This site on a DUF86 domain-containing protein posed a problem of mixed chemistry: aromatic and aliphatic side chains lay among charged ones on a largely helical surface, and a binder had to accommodate both. All structures and binding changes described here were computational predictions, not observations.

Target sequence: MRDNKLYLKDILDAMSAIERFVEGVDFENFKNNDEKSSAVIKKFEIIGEAAKNIPEDIRQMYPDVPWKEMSMFRDKLVHFYFGMKYEIIWATIKDVIPQLKPVIRKILDDLEAGK

Starting minibinder, 94 residues: MEKIVEAFNELSKEQQKKALEELADFLEVYIGLSLKKSKKLIELRKEVVKAVKEEKGYEEVAKKAMEVMIEEEKESGKKDILSYLENLIKLFAQ

Predicted starting complex, target first:
Amino acid sequence: MRDNKLYLKDILDAMSAIERFVEGVDFENFKNNDEKSSAVIKKFEIIGEAAKNIPEDIRQMYPDVPWKEMSMFRDKLVHFYFGMKYEIIWATIKDVIPQLKPVIRKILDDLEAGK
Amino acid sequence: MEKIVEAFNELSKEQQKKALEELADFLEVYIGLSLKKSKKLIELRKEVVKAVKEEKGYEEVAKKAMEVMIEEEKESGKKDILSYLENLIKLFAQ
Repeated sequence: MRDNKLYLKDILDAMSAIERFVEGVDFENFKNNDEKSSAVIKKFEIIGEAAKNIPEDIRQMYPDVPWKEMSMFRDKLVHFYFGMKYEIIWATIKDVIPQLKPVIRKILDDLEAGK
Repeated sequence: MEKIVEAFNELSKEQQKKALEELADFLEVYIGLSLKKSKKLIELRKEVVKAVKEEKGYEEVAKKAMEVMIEEEKESGKKDILSYLENLIKLFAQ
């Protein structure tokens, strides 16, 4: 229980950091800014590692959350053609994180309420 | 739009295949991370994979991919999947 809350907090903190890193940034500046893009990629790595540590019983309670895909995302980036990894990263930032983050927050709130 | 489809059609068959392989990989990751699984994108990925495996129908499936991504953008408000396809085609055209 305690460790689950820590991993969920790690996921949320990483998602929030990604949002801050790209605030006011367009795709071209993101792609060409090694410091910013590397920081975002590291945050996705943190998300993936934390997702691996979420117990199976929690994952089964929330089966619509893509736990496996979150854990594999960093590994899948190496398969994209040069430069195209930034396109999938950007699409994930803009289309996926805003939908996942409130769900992860809800799960954490549920666990905190249930103790 | 028509310009992007035209650019794809001017690629060599080998370049067209590589672009579609990359598109299939993108769709796999994008669909897998989405909370709501788009039936249109799932079916599109299946058609892309089939075209690559059979080594035919590249121009037809690329045009369909453009149409599906435009419609997905309108229906879901997700803006960046069409941009991915456009940038992919531009990369191979240069």

The binder met the target mainly through helix 2, the loop after it and helix 5. Each step mutated the reference, meaning the best design so far, and was judged against it. Only an improvement was carried forward.

## Step 1: D25N/L35P

Upon D25N/L35P, the complex was predicted to form about as readily. In helix 2, Asn25 packed on target Phe80, which Asp25 had only grazed. In the loop, Pro35 kept leucine's contacts with target Gln99 and Leu100, suggesting that another nonpolar side chain could serve there.

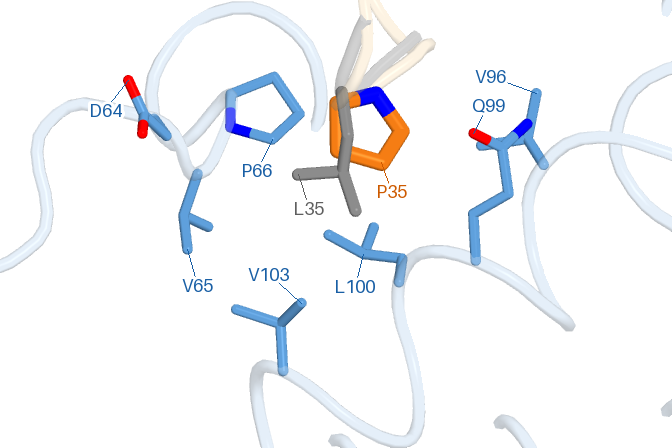
L35P near target Gln99 and Leu100, with the old side chain gray, the new one orange and target residues blue. Dashes in these pictures mark polar contacts in a single prediction; some don't hold up in repeat predictions, and the text doesn't count them.

## Step 2: L35A/L91M

With L35A/L91M, the binder was expected to bind far less avidly. Leu35 had rested on target Gln99 and Leu100, and Leu91, in helix 5, on target Tyr81 and Met84. Alanine may have been too small, but no reliable pose emerged and the mutations could not be separated.

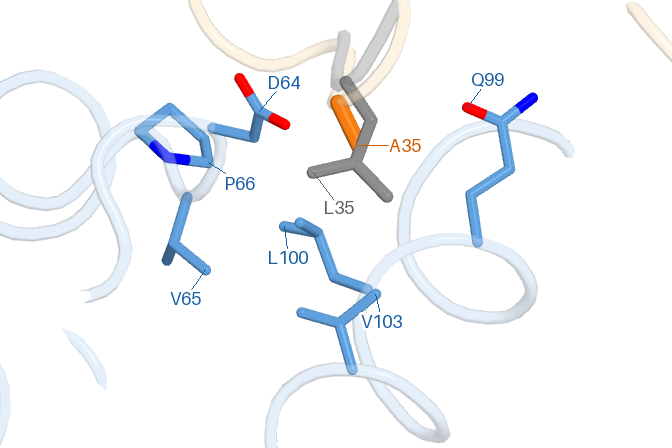
L35A near target Gln99, Leu100 and Val103.

## Step 3: E22D/F26K

The E22D/F26K form gripped far less tightly in the model, and its placement was uncertain. In helix 2, Glu22 had hydrogen-bonded to the backbone of target Tyr81, while Phe26 lay against target Phe80 and Ile88. Shorter reach, a charge on that hydrophobic patch, or both could have been responsible.

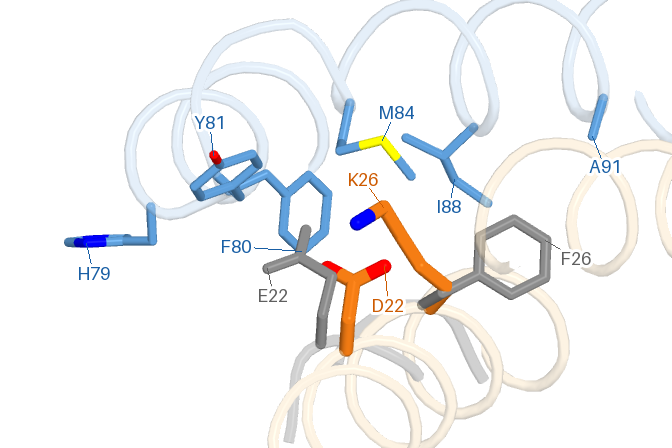
E22D/F26K near target Phe80, Tyr81 and Ile88.

## Step 4: G32R

The G32R variant was predicted to bind more weakly than the reference. Gly32, in helix 2, had skimmed target Pro66 and Glu69. Arginine formed a salt bridge with Glu69 but approached target Lys68, and binder Tyr30 lost target Ile88. Repulsion and disturbed packing perhaps outweighed the new bridge.

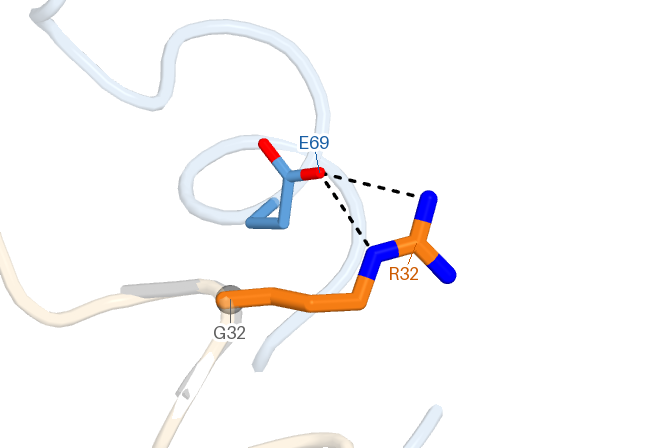
G32R beside target Glu69.

## Step 5: E28V

I judged E28V a loser for predicted binding. Glu28, in helix 2, had formed a salt bridge with target Lys76, whereas valine found no lasting contact. Binder Tyr30 again lost target Ile88. The charge pair was probably worth keeping.

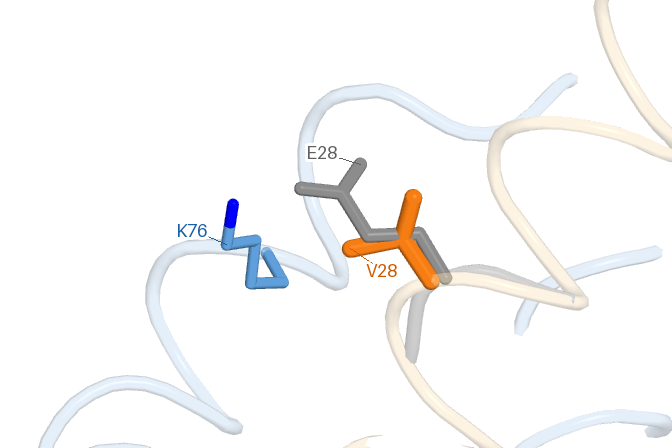
E28V beside target Lys76.

## Step 6: E22Q/L91S

My reading was that E22Q/L91S left predicted binding about unchanged. Gln22 kept the hydrogen bond to the target Tyr81 backbone and added one to that of His79, so charge seemed dispensable here. Ser91 traded target Tyr81 and Met84 for Phe82. Binder Phe92 also gained target Phe82, and binder Tyr84 gained target Phe80, possibly compensating.

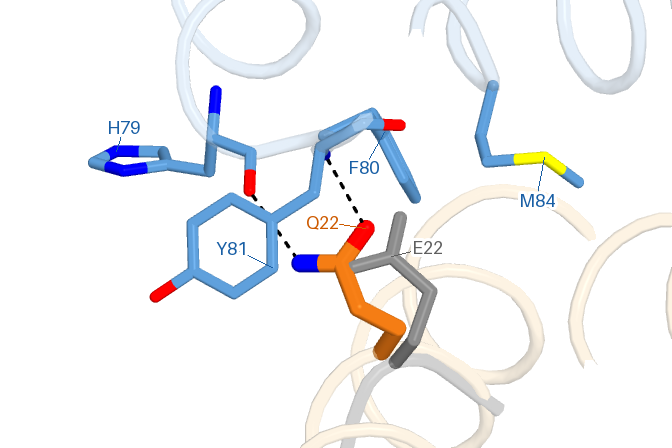
E22Q near target His79, Phe80 and Tyr81.

## Step 7: L33A

Upon L33A, the modelled complex formed less readily. Leu33, in helix 2, had nestled among target Glu69, Met70, Phe73 and Val96. Alanine reached only Val96, and binder Leu35 lost target Leu100. The smaller side chain presumably left this mostly nonpolar pocket underfilled.

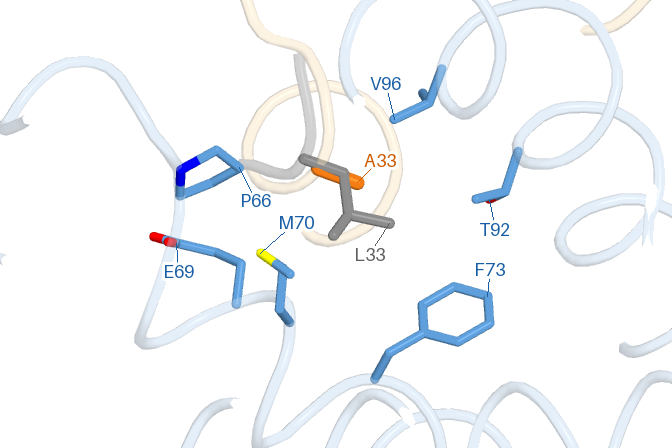
L33A among target Glu69, Met70, Phe73 and Val96.

## Step 8: D25F/E75G

With D25F/E75G, the binder was expected to bind more avidly, and this design became the reference. Where Asp25 had brushed target Phe80, Phe25 packed on target Lys76, His79 and Phe80. Loop position 75 had no stable contact before or after. Added nonpolar packing was the likelier cause, though glycine may have helped by changing the loop's flexibility.

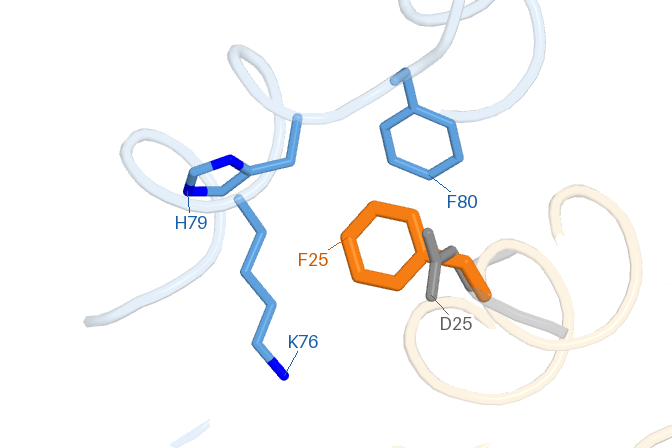
D25F against target Lys76, His79 and Phe80.

## Step 9: F25Y/L33K

The F25Y/L33K form had a far weaker predicted grip and no dependable pose. Tyrosine added a hydroxyl to the ring that had lain on target Lys76, His79 and Phe80. Lysine brought charge to the position facing target Met70, Phe73 and Val96, which seemed the harsher change, although neither was tested alone.

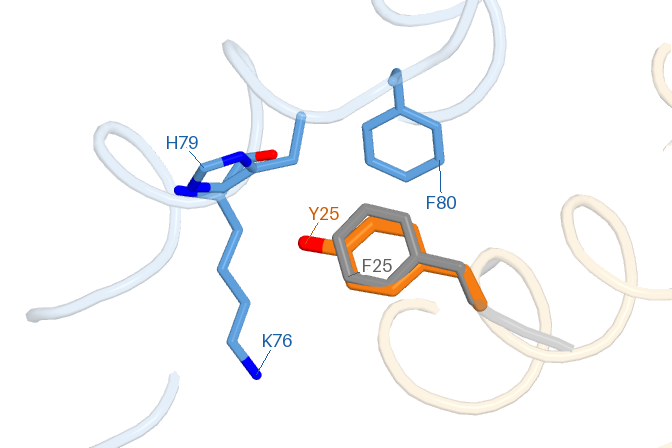
F25Y near target Lys76, His79 and Phe80, with the variant laid onto the earlier design's pose.

## Step 10: V29M/L35K

The V29M/L35K variant was computed to bind far more weakly, with no trustworthy placement. Val29, in helix 2, had sat among target Phe73, Lys76, Phe80 and Ile88, where methionine may have been too long. Lys35 may equally have been unsuited to leucine's place against target Leu100.

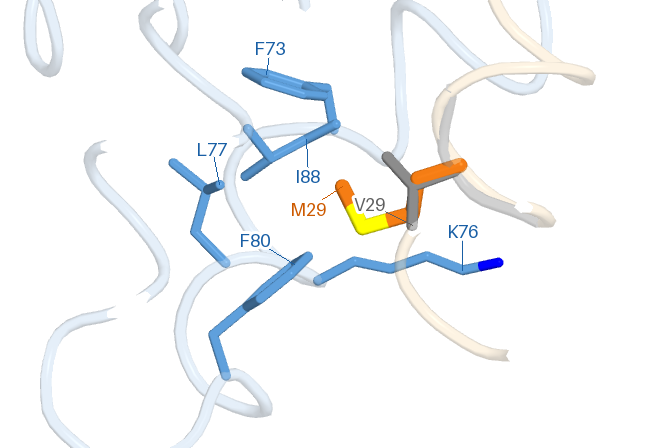
V29M among target Phe73, Lys76, Phe80 and Ile88.

## Step 11: F26Q/F92H

I rated F26Q/F92H a heavy loser for predicted binding. Gln26 still touched target Phe80 but exchanged Ile88 for Met84. His92, in helix 5, stayed on target Tyr81. Contact persisted, so the greater polarity of either replacement may have been the cost.

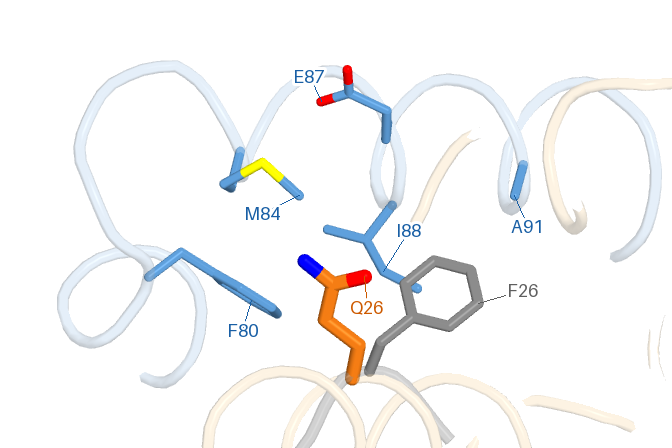
F26Q near target Phe80, Met84 and Ile88.

## Step 12: E73F/D80T

My reading was that E73F/D80T strengthened predicted binding, making it the reference. Binder Glu73, in a loop, had made no consistent contact, whereas phenylalanine packed on target Ala91 and Asp95. In helix 5, Thr80 barely reached target Trp90, giving up aspartate's hydrogen bond and packing.

Target Asp95 switched its hydrogen bond from binder Tyr30 to the binder Lys74 backbone, while Tyr30 gained target Val96 and binder Phe26 gained target Glu87. New packing and the removal of acids near Asp95 could both have helped.

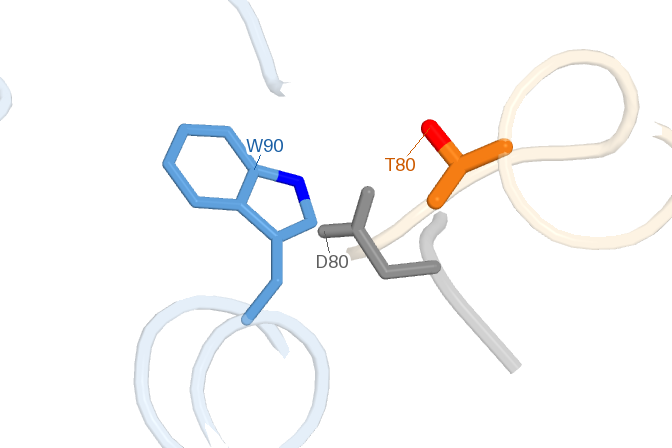
D80T beside target Trp90, with the old binder laid onto the new pose.

## Step 13: F25L

Upon F25L, the complex was predicted to form about as readily. Leucine packed on target His79 and Phe80 as phenylalanine had, suggesting that nonpolar bulk mattered more than aromaticity. Target Asp95 returned from binder Lys74 to Tyr30. The reference kept Phe25.

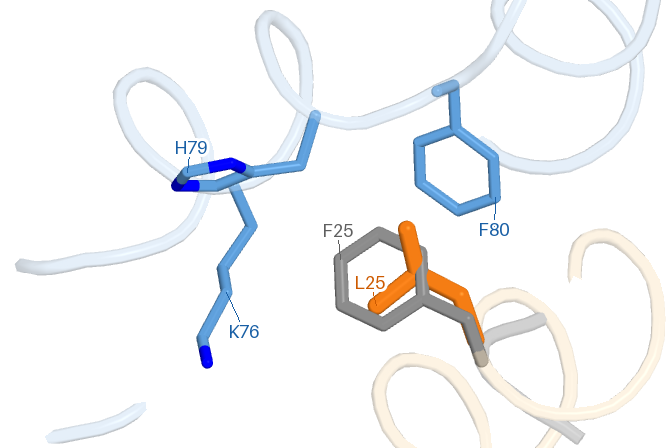
F25L near target Lys76, His79 and Phe80.

## Step 14: F25L/L33P

With F25L/L33P, the binder was expected to bind less avidly. F25L alone had been neutral, which implicated proline. Pro33 retained target Glu69 and Val96 but lost Met70, Phe73 and Thr92. Like alanine, it apparently underfilled the pocket, and it may also have strained helix 2.

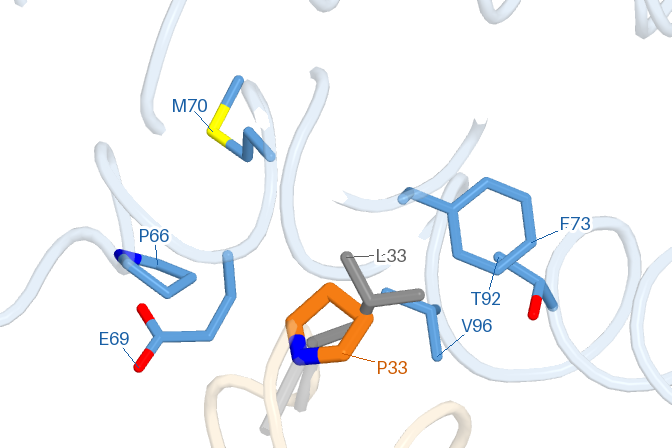
L33P among target Glu69, Met70, Phe73, Thr92 and Val96.

## Step 15: T80F

The T80F form gripped more tightly in the model and became the reference. Threonine had scarcely met target Trp90, but phenylalanine packed on target Phe27, Glu87 and Trp90. Binder Leu35 also gained target Val65. The large ring probably covered an aromatic patch that threonine had left exposed.

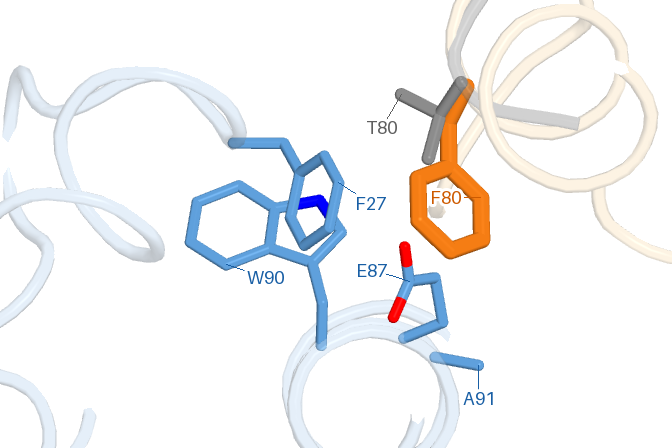
T80F against target Phe27, Glu87 and Trp90.

## Step 16: V29D/F73M

The V29D/F73M variant was predicted to bind more weakly. Asp29 gained a salt bridge with target Lys76 and a hydrogen bond to target Tyr81, but lost valine's packing on target Phe73 and Phe80. Binder Met73 only grazed target Ala91 and Asp95. Binder Phe26 also left target Phe80, and Glu22 lost its backbone hydrogen bond. The new polar contacts seemingly did not repay these losses.

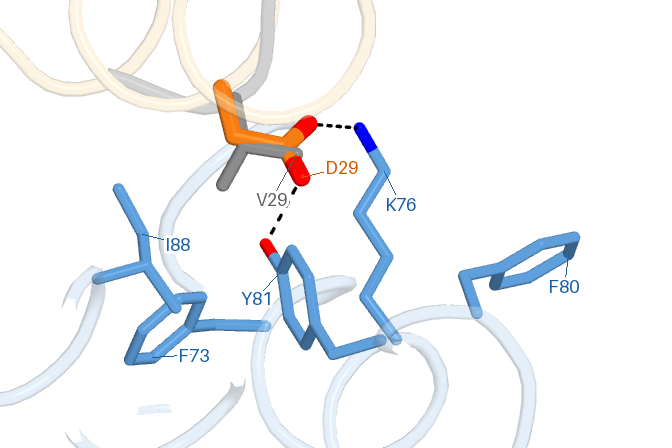
V29D among target Phe73, Lys76, Phe80, Tyr81 and Ile88.

## Step 17: E22N/F80L

I judged E22N/F80L a heavy loser for predicted binding. Asn22 lost the hydrogen bond to the target Tyr81 backbone, plausibly because it was too short. Binder Leu80 kept target Phe27 and Glu87 but lost Trp90. Binder Leu35 also left target Asp64 and Val65. Neither mutation could be blamed alone.

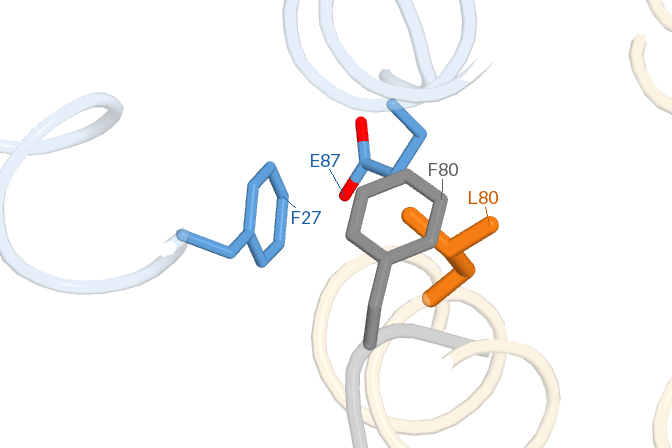
F80L near target Phe27 and Glu87, with the old binder laid onto the new pose.

## What the predictions favored

The best design came from step 15 and carried D25F/E73F/E75G/D80F. Its modelled interface was confident, and its predicted binding was far better than the start's.

Final sequence: MEKIVEAFNELSKEQQKKALEELAFFLEVYIGLSLKKSKKLIELRKEVVKAVKEEKGYEEVAKKAMEVMIEEFKGSGKKFILSYLENLIKLFAQ

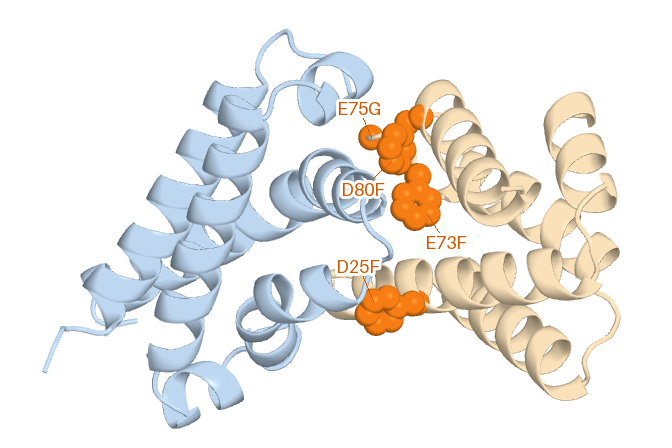
The final complex, with the target pale blue, the binder pale orange and side chains differing from the start as orange spheres.

The predictions favored a nonpolar core on binder helix 2: Leu33 against target Met70, Phe73 and Val96, Val29 and Phe26 against target Phe80 and Ile88, and phenylalanine or leucine at 25 against target His79 and Phe80. Beyond it, they favored binder Phe80 on target Phe27 and Trp90 and, less certainly, binder Phe73 on target Ala91 and Asp95. Leucine or proline suited binder position 35, facing target Leu100.

The favored polar contacts were binder Glu28 with target Lys76, and a long glutamate or glutamine at binder position 22 reaching the target Tyr81 backbone. In the final model, the backbone of binder residues 74 to 76 also hydrogen-bonded to target Asp95.

The predictions argued against shrinking Leu33, replacing Glu28 with valine or putting arginine at 32. On evidence from paired mutations only, they also disfavored shorter side chains at 22, polar or charged ones at 26, 29, 33 and 35, and alanine at 35. Neither variant that gained a salt bridge while losing hydrophobic packing was predicted to benefit.